Q: The target is the bacterial ribonuclease VapC: MKHLLDTHVAVWWLTDDRRLTRAHARVLERAERSGTPVGLSAISLWEIAKLVERRRIELDQTIDESLAELEAHPGFAVLPLSARIAVESTRLGARFPSDPVDQIIAATARCHALTLLTVDERIIESGAVAVG

The starting binder is a nanobody: DVQLVESGGGVVQPGGSLRLSCVASGYTGILKGMGWYRQAPGKEREKVAHIYGTVYPDYADSAKGRFTISRDESKNTVYLQMNSLRPEDTAAYYCRAARGLWSKFYWGQGTLVTVSS

The two are predicted to dock like this:
Amino acid sequence: MKHLLDTHVAVWWLTDDRRLTRAHARVLERAERSGTPVGLSAISLWEIAKLVERRRIELDQTIDESLAELEAHPGFAVLPLSARIAVESTRLGARFPSDPVDQIIAATARCHALTLLTVDERIIESGAVAVG
Amino acid sequence: DVQLVESGGGVVQPGGSLRLSCVASGYTGILKGMGWYRQAPGKEREKVAHIYGTVYPDYADSAKGRFTISRDESKNTVYLQMNSLRPEDTAAYYCRAARGLWSKFYWGQGTLVTVSS
């Protein structure tokens, strides 16, 4: 496992959304072909559920079925919050964005030595995590 | 646009074997979530097998040990090898695929499998 997806990149990949960059698509396609799982923070599951609740995304299945399918899918590894990740999320530096979800995702990537796939310029410019 | 065509159904005796094929056309990329569903008369459509990516098969309990799903990525084709067939396997078998795991599903027209004593 080499990569962690932020929530938006995960949604774009899963829904075949044109906002997924060609660079990120190539990384994900390569992982899929090689049988290498990509990581997701468990907090991204909550974010996806909120997006569906607020009708920001629409799915052909219930959110229950969609998230169960994702958790069972061997191409994805859902990574839980841990004490180590929680502490690390407070040590990303003053320039890292204040959003708690972004902090947990970035800390998850650090603790697992993963490259974060994101288009968020604030996260990229923070230098707090390896980005792809 | 994406069109799925199943083949390989037919009539077999209990204990027999069939190999189903599903060929996708109208899309030159790699389809995701390719798999097989079935619907017996008077019953709900149910999952039989999926293949995630190229290497991760997933089977319904009723199919485990008897059925094998495989795919040919270069041709957007998925296969279902069905062995040790039983009368309760009698159903219309449908291929399903998508461009992304949570994107629009495409369905084939179905191929009939009849297992008769």

A: All structures and binding effects discussed here are computed rather than measured.

Q: The first mutant changes isoleucine 30 to valine in CDR1, and arginine 99 to glycine and leucine 101 to threonine in CDR3. Ile30 touches target Arg33 and Arg99 target Asp16, while Leu101 lies against target Leu14, Glu69 and His73. Is binding increased, decreased or unchanged?

A: Greatly decreased, by prediction. No reliable bound arrangement emerges, and the blame cannot be assigned to one replacement.

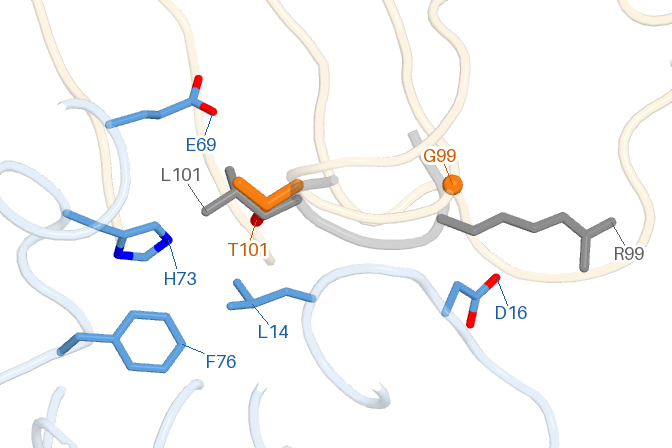
Leucine 101 to threonine and arginine 99 to glycine, with old side chains gray, new ones orange, and target residues including Leu14, Asp16 and His73 blue. Only one of the repeated predictions is pictured each time, with dashes for its possible hydrogen bonds; the text counts only contacts that most of the models share.

Q: In CDR3, Trp102 nestles among target Leu14, Thr15, Ile48, Leu59, Ser66, Leu67 and Leu70, with a backbone hydrogen bond to Leu14. Would you expect tryptophan 102 to threonine to help engagement?

A: No, it is expected to hinder engagement severely. The nanobody has no convincing placement, probably because threonine is too small and polar for this largely hydrophobic pocket.

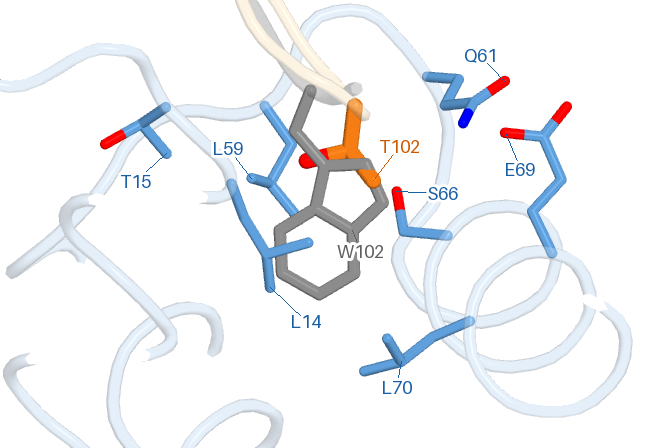
Tryptophan 102 to threonine, with target Leu14, Leu59 and Leu70.

Q: Take isoleucine 30 to valine, leucine 101 to arginine and lysine 104 to glutamate. Ile30 meets target Arg33, Leu101 target Leu14, Glu69 and His73, and CDR3's Lys104 grazes target Asp60. Is this an improvement?

A: No, a large predicted regression, with no dependable complex. Losing hydrophobic Leu101 is a plausible cause, though it is not isolated.

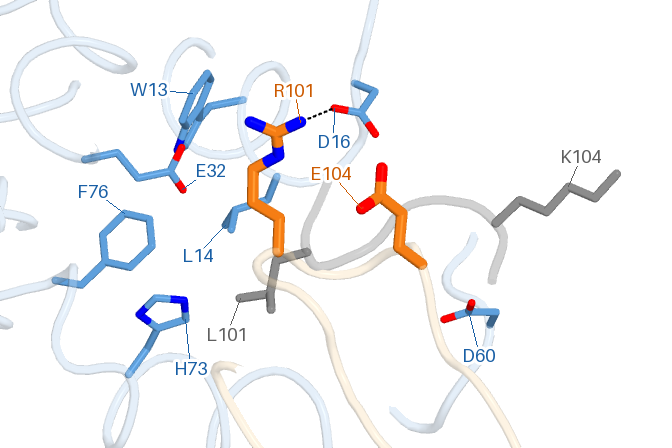
Leucine 101 to arginine and lysine 104 to glutamate, with target Leu14, Asp60 and His73.

Q: In CDR3, Arg99 rests on target Asp16 and Ser103 on target Thr15. In what direction would arginine 99 to glutamate with serine 103 to alanine move binding?

A: Sharply downward in the prediction, which finds no trustworthy fit. Glutamate may repel target Asp16, though the alanine could also contribute.

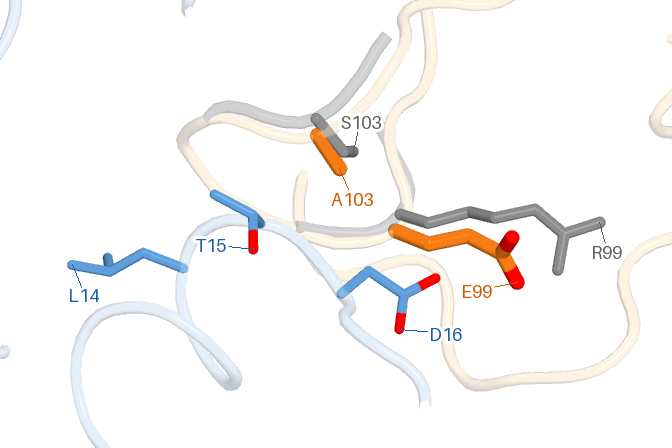
Serine 103 to alanine and arginine 99 to glutamate, with target Thr15 and Asp16.

Q: Consider tyrosine 52 to isoleucine, arginine 96 to methionine and tryptophan 102 to tyrosine. CDR2's Tyr52 touches target His73, CDR3's Arg96 has no steady partner, and Trp102 fills the pocket. Would swapping the parent, our best design so far, for this mutant improve it?

A: No, a major computed setback, without a credible complex. Burying tyrosine's hydroxyl in the pocket may be costly, but the other replacements confound that reading.

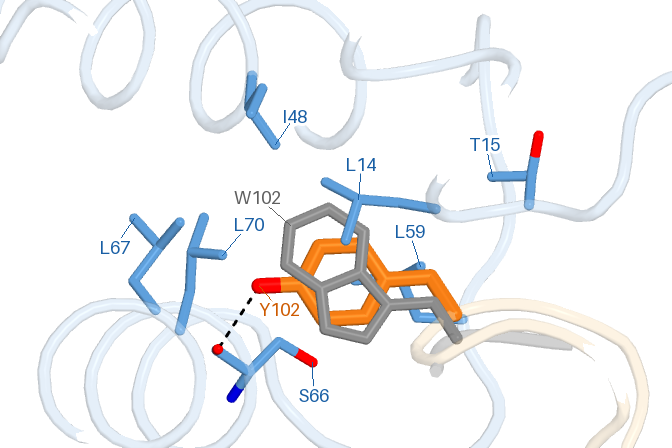
Tryptophan 102 to tyrosine, with target Ile48, Leu59 and Leu70.

Q: Should I expect tyrosine 52 to lysine alone, at that contact with target His73, to boost binding?

A: No, expect a decline. Lysine still reaches His73, and CDR3 gains polar contacts, but binder Ile30 and framework Glu73 lose target Arg33. An aromatic ring probably suits the histidine better.

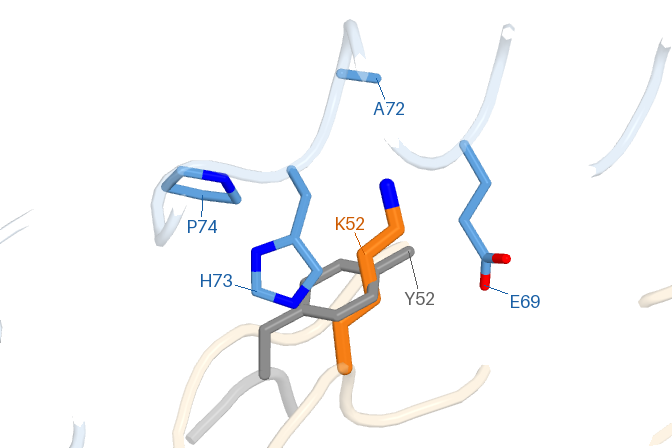
Tyrosine 52 to lysine, with target Glu69, His73 and Pro74.

Q: Gly100 in CDR3 only brushes target Trp13, Leu14 and Asp16. How would you classify the effect of glycine 100 to alanine?

A: Predicted binding is increased, and this becomes the parent. Ala100 rests against target Asp16, Leu101 reaches target Leu70 and Phe105 target Asp60, although some CDR1 and CDR2 contacts lapse. The methyl group may fill a gap and steady the loop.

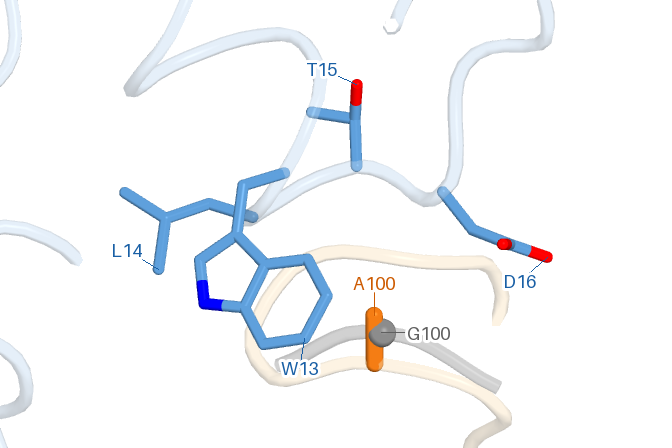
Glycine 100 to alanine, with target Trp13, Leu14 and Asp16.

Q: Binder Arg99 now forms a salt bridge with target Asp16, and Trp102 remains in the pocket. Would arginine 99 to lysine with tryptophan 102 to histidine help engagement?

A: No, it is predicted to hinder it badly. No clear binding mode appears. The smaller, more polar histidine likely suits the pocket poorly.

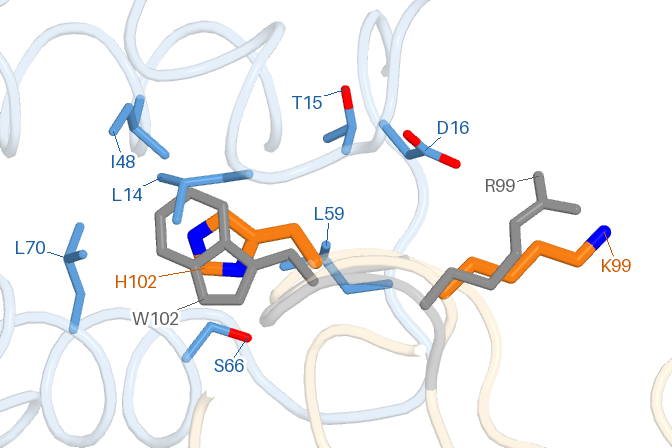
Tryptophan 102 to histidine and arginine 99 to lysine, with target Asp16, Ile48 and Leu59.

Q: CDR1's Lys32 pairs with target Glu32, as Arg99 does with target Asp16. Does lysine 32 to arginine with arginine 99 to lysine represent an improvement?

A: Yes, a predicted improvement, and both carry forward. Arg32 bridges target Glu29 and Glu32 and lies against Trp13, perhaps thanks to its broad, flat charged group. Binder Lys99 stays on target Asp16, while Phe105 loses contacts. Lysine's acceptability here points to histidine as the previous mutant's problem.

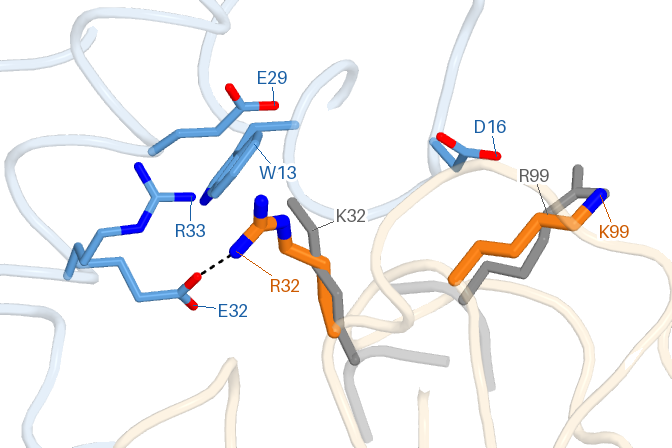
Lysine 32 to arginine and arginine 99 to lysine, with target Trp13, Asp16, Glu29 and Glu32.

Q: Beside the pocket-filling Trp102, Ser103 now skims target Leu14, Thr15, Asp16 and Asp60. Would adopting tryptophan 102 to phenylalanine with serine 103 to leucine improve our hit?

A: No, a modelled setback. Phe102 keeps most pocket contacts, Leu103 presses on target Thr15, Leu59 and Asp60, and the binder shifts, loosening its Tyr56 and Lys99. Leucine's branched bulk may drive that movement.

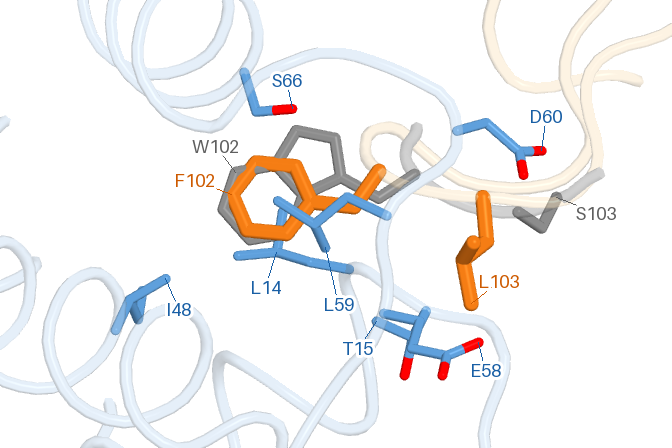
Tryptophan 102 to phenylalanine and serine 103 to leucine, with target Thr15, Leu59 and Asp60.

Q: CDR2's Gly53 grazes target Glu32 and His73, and Leu101 contacts target Leu14, Glu69, Leu70 and His73. Should I expect a boost from glycine 53 to glutamate with leucine 101 to alanine?

A: No, expect a steep decline. Ala101 keeps the backbone hydrogen bond to target Leu14 but loses the side-chain packing. Glu53 hydrogen-bonds to target His73 yet sits near the like-charged Glu32. Either replacement could hurt.

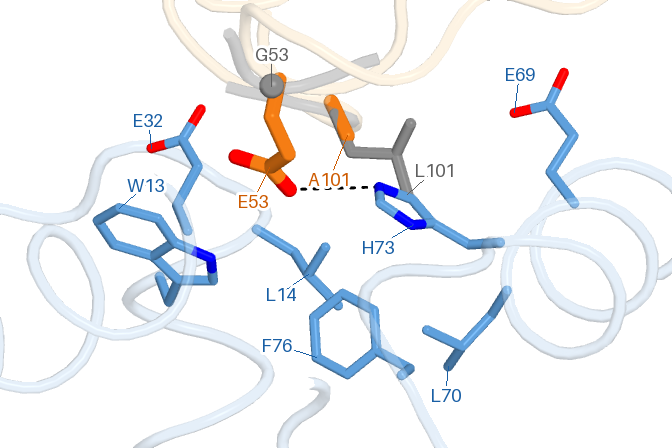
Leucine 101 to alanine and glycine 53 to glutamate, with target Leu14, Glu32 and His73.

Q: CDR2's Tyr56 hydrogen-bonds to target Gly35 and covers His73, Pro74 and Gly75. Binder Trp102 holds the pocket, and Phe105 scarcely reaches target Asp60. Which way would tyrosine 56 to phenylalanine, tryptophan 102 to phenylalanine and phenylalanine 105 to asparagine move binding?

A: Upward, as computed, giving a new parent. Phe56 keeps its packing without the hydrogen bond, and Phe102 retains the pocket apart from target Leu67. Asn105 hydrogen-bonds to target Asp60, and Arg96 gains a salt bridge to target Glu69. These polar links may explain the gain, but no replacement earns sole credit.

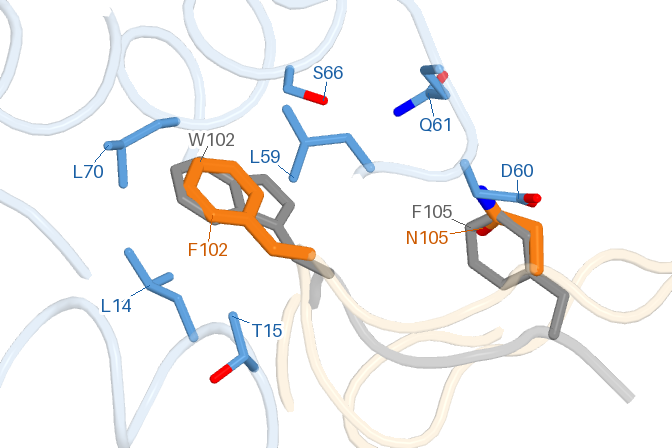
Tryptophan 102 to phenylalanine and phenylalanine 105 to asparagine, with target Leu14, Leu59 and Asp60.

Q: Binder Arg96 has that bridge, while Lys99 and Ser103 lightly touch the area around target Asp16. How would you classify arginine 96 to lysine, lysine 99 to methionine and serine 103 to tryptophan together?

A: Predicted binding is greatly decreased. The bridge disappears, Met99 meets target Asp16, and Trp103 enters the pocket as the binder shifts. Both the lost charge pair and competition with binder Phe102 are plausible causes.

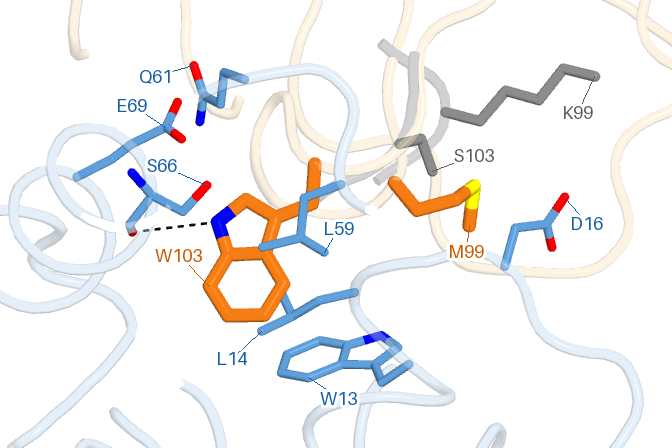
Serine 103 to tryptophan and lysine 99 to methionine, with target Leu14, Asp16 and Leu59.

Q: Neither Gly33 in CDR1 nor Pro57 in CDR2 steadily touches the target. Would glycine 33 to leucine with proline 57 to alanine help engagement?

A: Yes, it is predicted to help, and both are kept. Leu33 makes no lasting contact and Ala57 just brushes target Pro74, so their own contacts do not explain it. The loops may settle differently: binder Arg32 trades its bridge to target Glu29 for a hydrogen bond to target Trp13's backbone, and Phe56 reaches target Thr36.

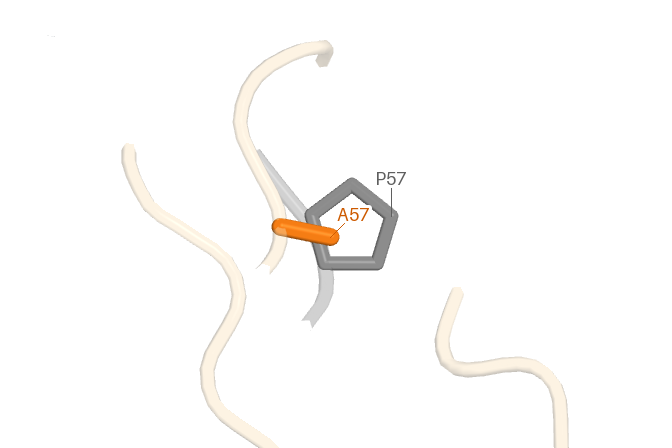
Proline 57 to alanine, with no target residue near enough to draw.

Q: Ser103 still skims target Leu14, Thr15, Asp16 and Asp60. Would swapping the parent for the serine 103 to methionine mutant improve our hit?

A: No, it is a lateral change by prediction, so the parent stays. Met103 lies against target Thr15 and Asp16, but Ala100 loses target Asp16 and Phe102 loses target Leu70. Gains and losses seem to cancel.

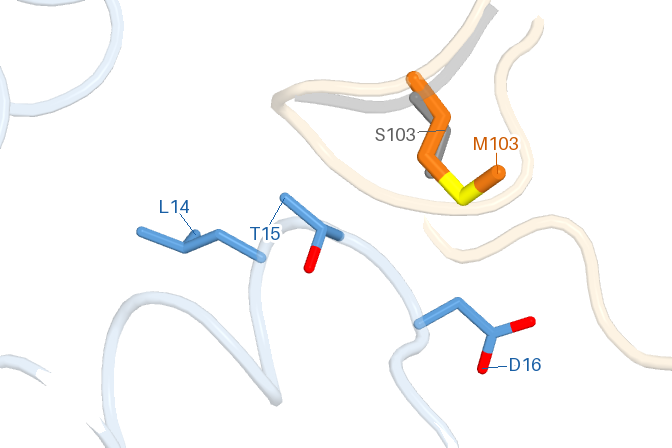
Serine 103 to methionine, with target Leu14, Thr15 and Asp16.

Q: Which design comes out best overall?

A: The one carrying Arg32, Leu33, Phe56, Ala57, Lys99, Ala100, Phe102 and Asn105, predicted to bind far better than the start: DVQLVESGGGVVQPGGSLRLSCVASGYTGILRLMGWYRQAPGKEREKVAHIYGTVFADYADSAKGRFTISRDESKNTVYLQMNSLRPEDTAAYYCRAAKALFSKNYWGQGTLVTVSS

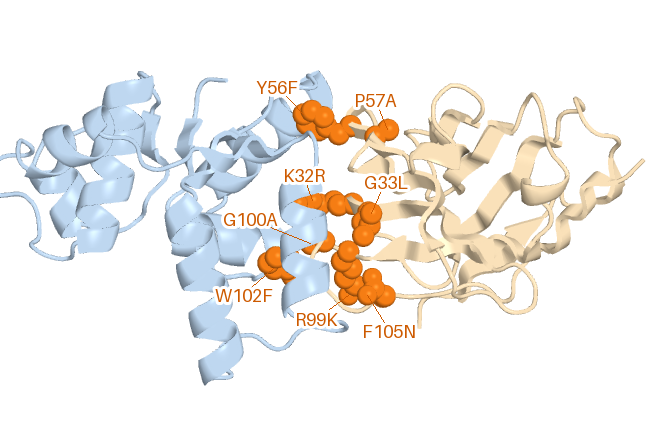
The final complex, with the target pale blue, the binder pale orange and side chains that differ from the start as orange spheres.

Q: What does this target want from a binder?

A: The predictions favor a hydrophobic CDR3 tip: alanine at 100, leucine at 101, and phenylalanine or tryptophan at 102, the last two positions hydrogen-bonding through their backbones to target Leu14. Around it they favor polar partners, with binder Arg32, Arg96, Lys99 and Asn105 facing target Glu32, Glu69, Asp16 and Asp60 respectively, and aromatic rings at binder 52 and 56 near target Pro74.

They disfavor small or polar side chains at binder 101 and 102, acidic ones at 53 and 99 beside the target's own acids, and lysine at 52. Extra bulk at 103 shows no benefit. Many of these preferences are inferred from combined replacements, so they are firmest where a single change supports them, at 52, 100 and 102.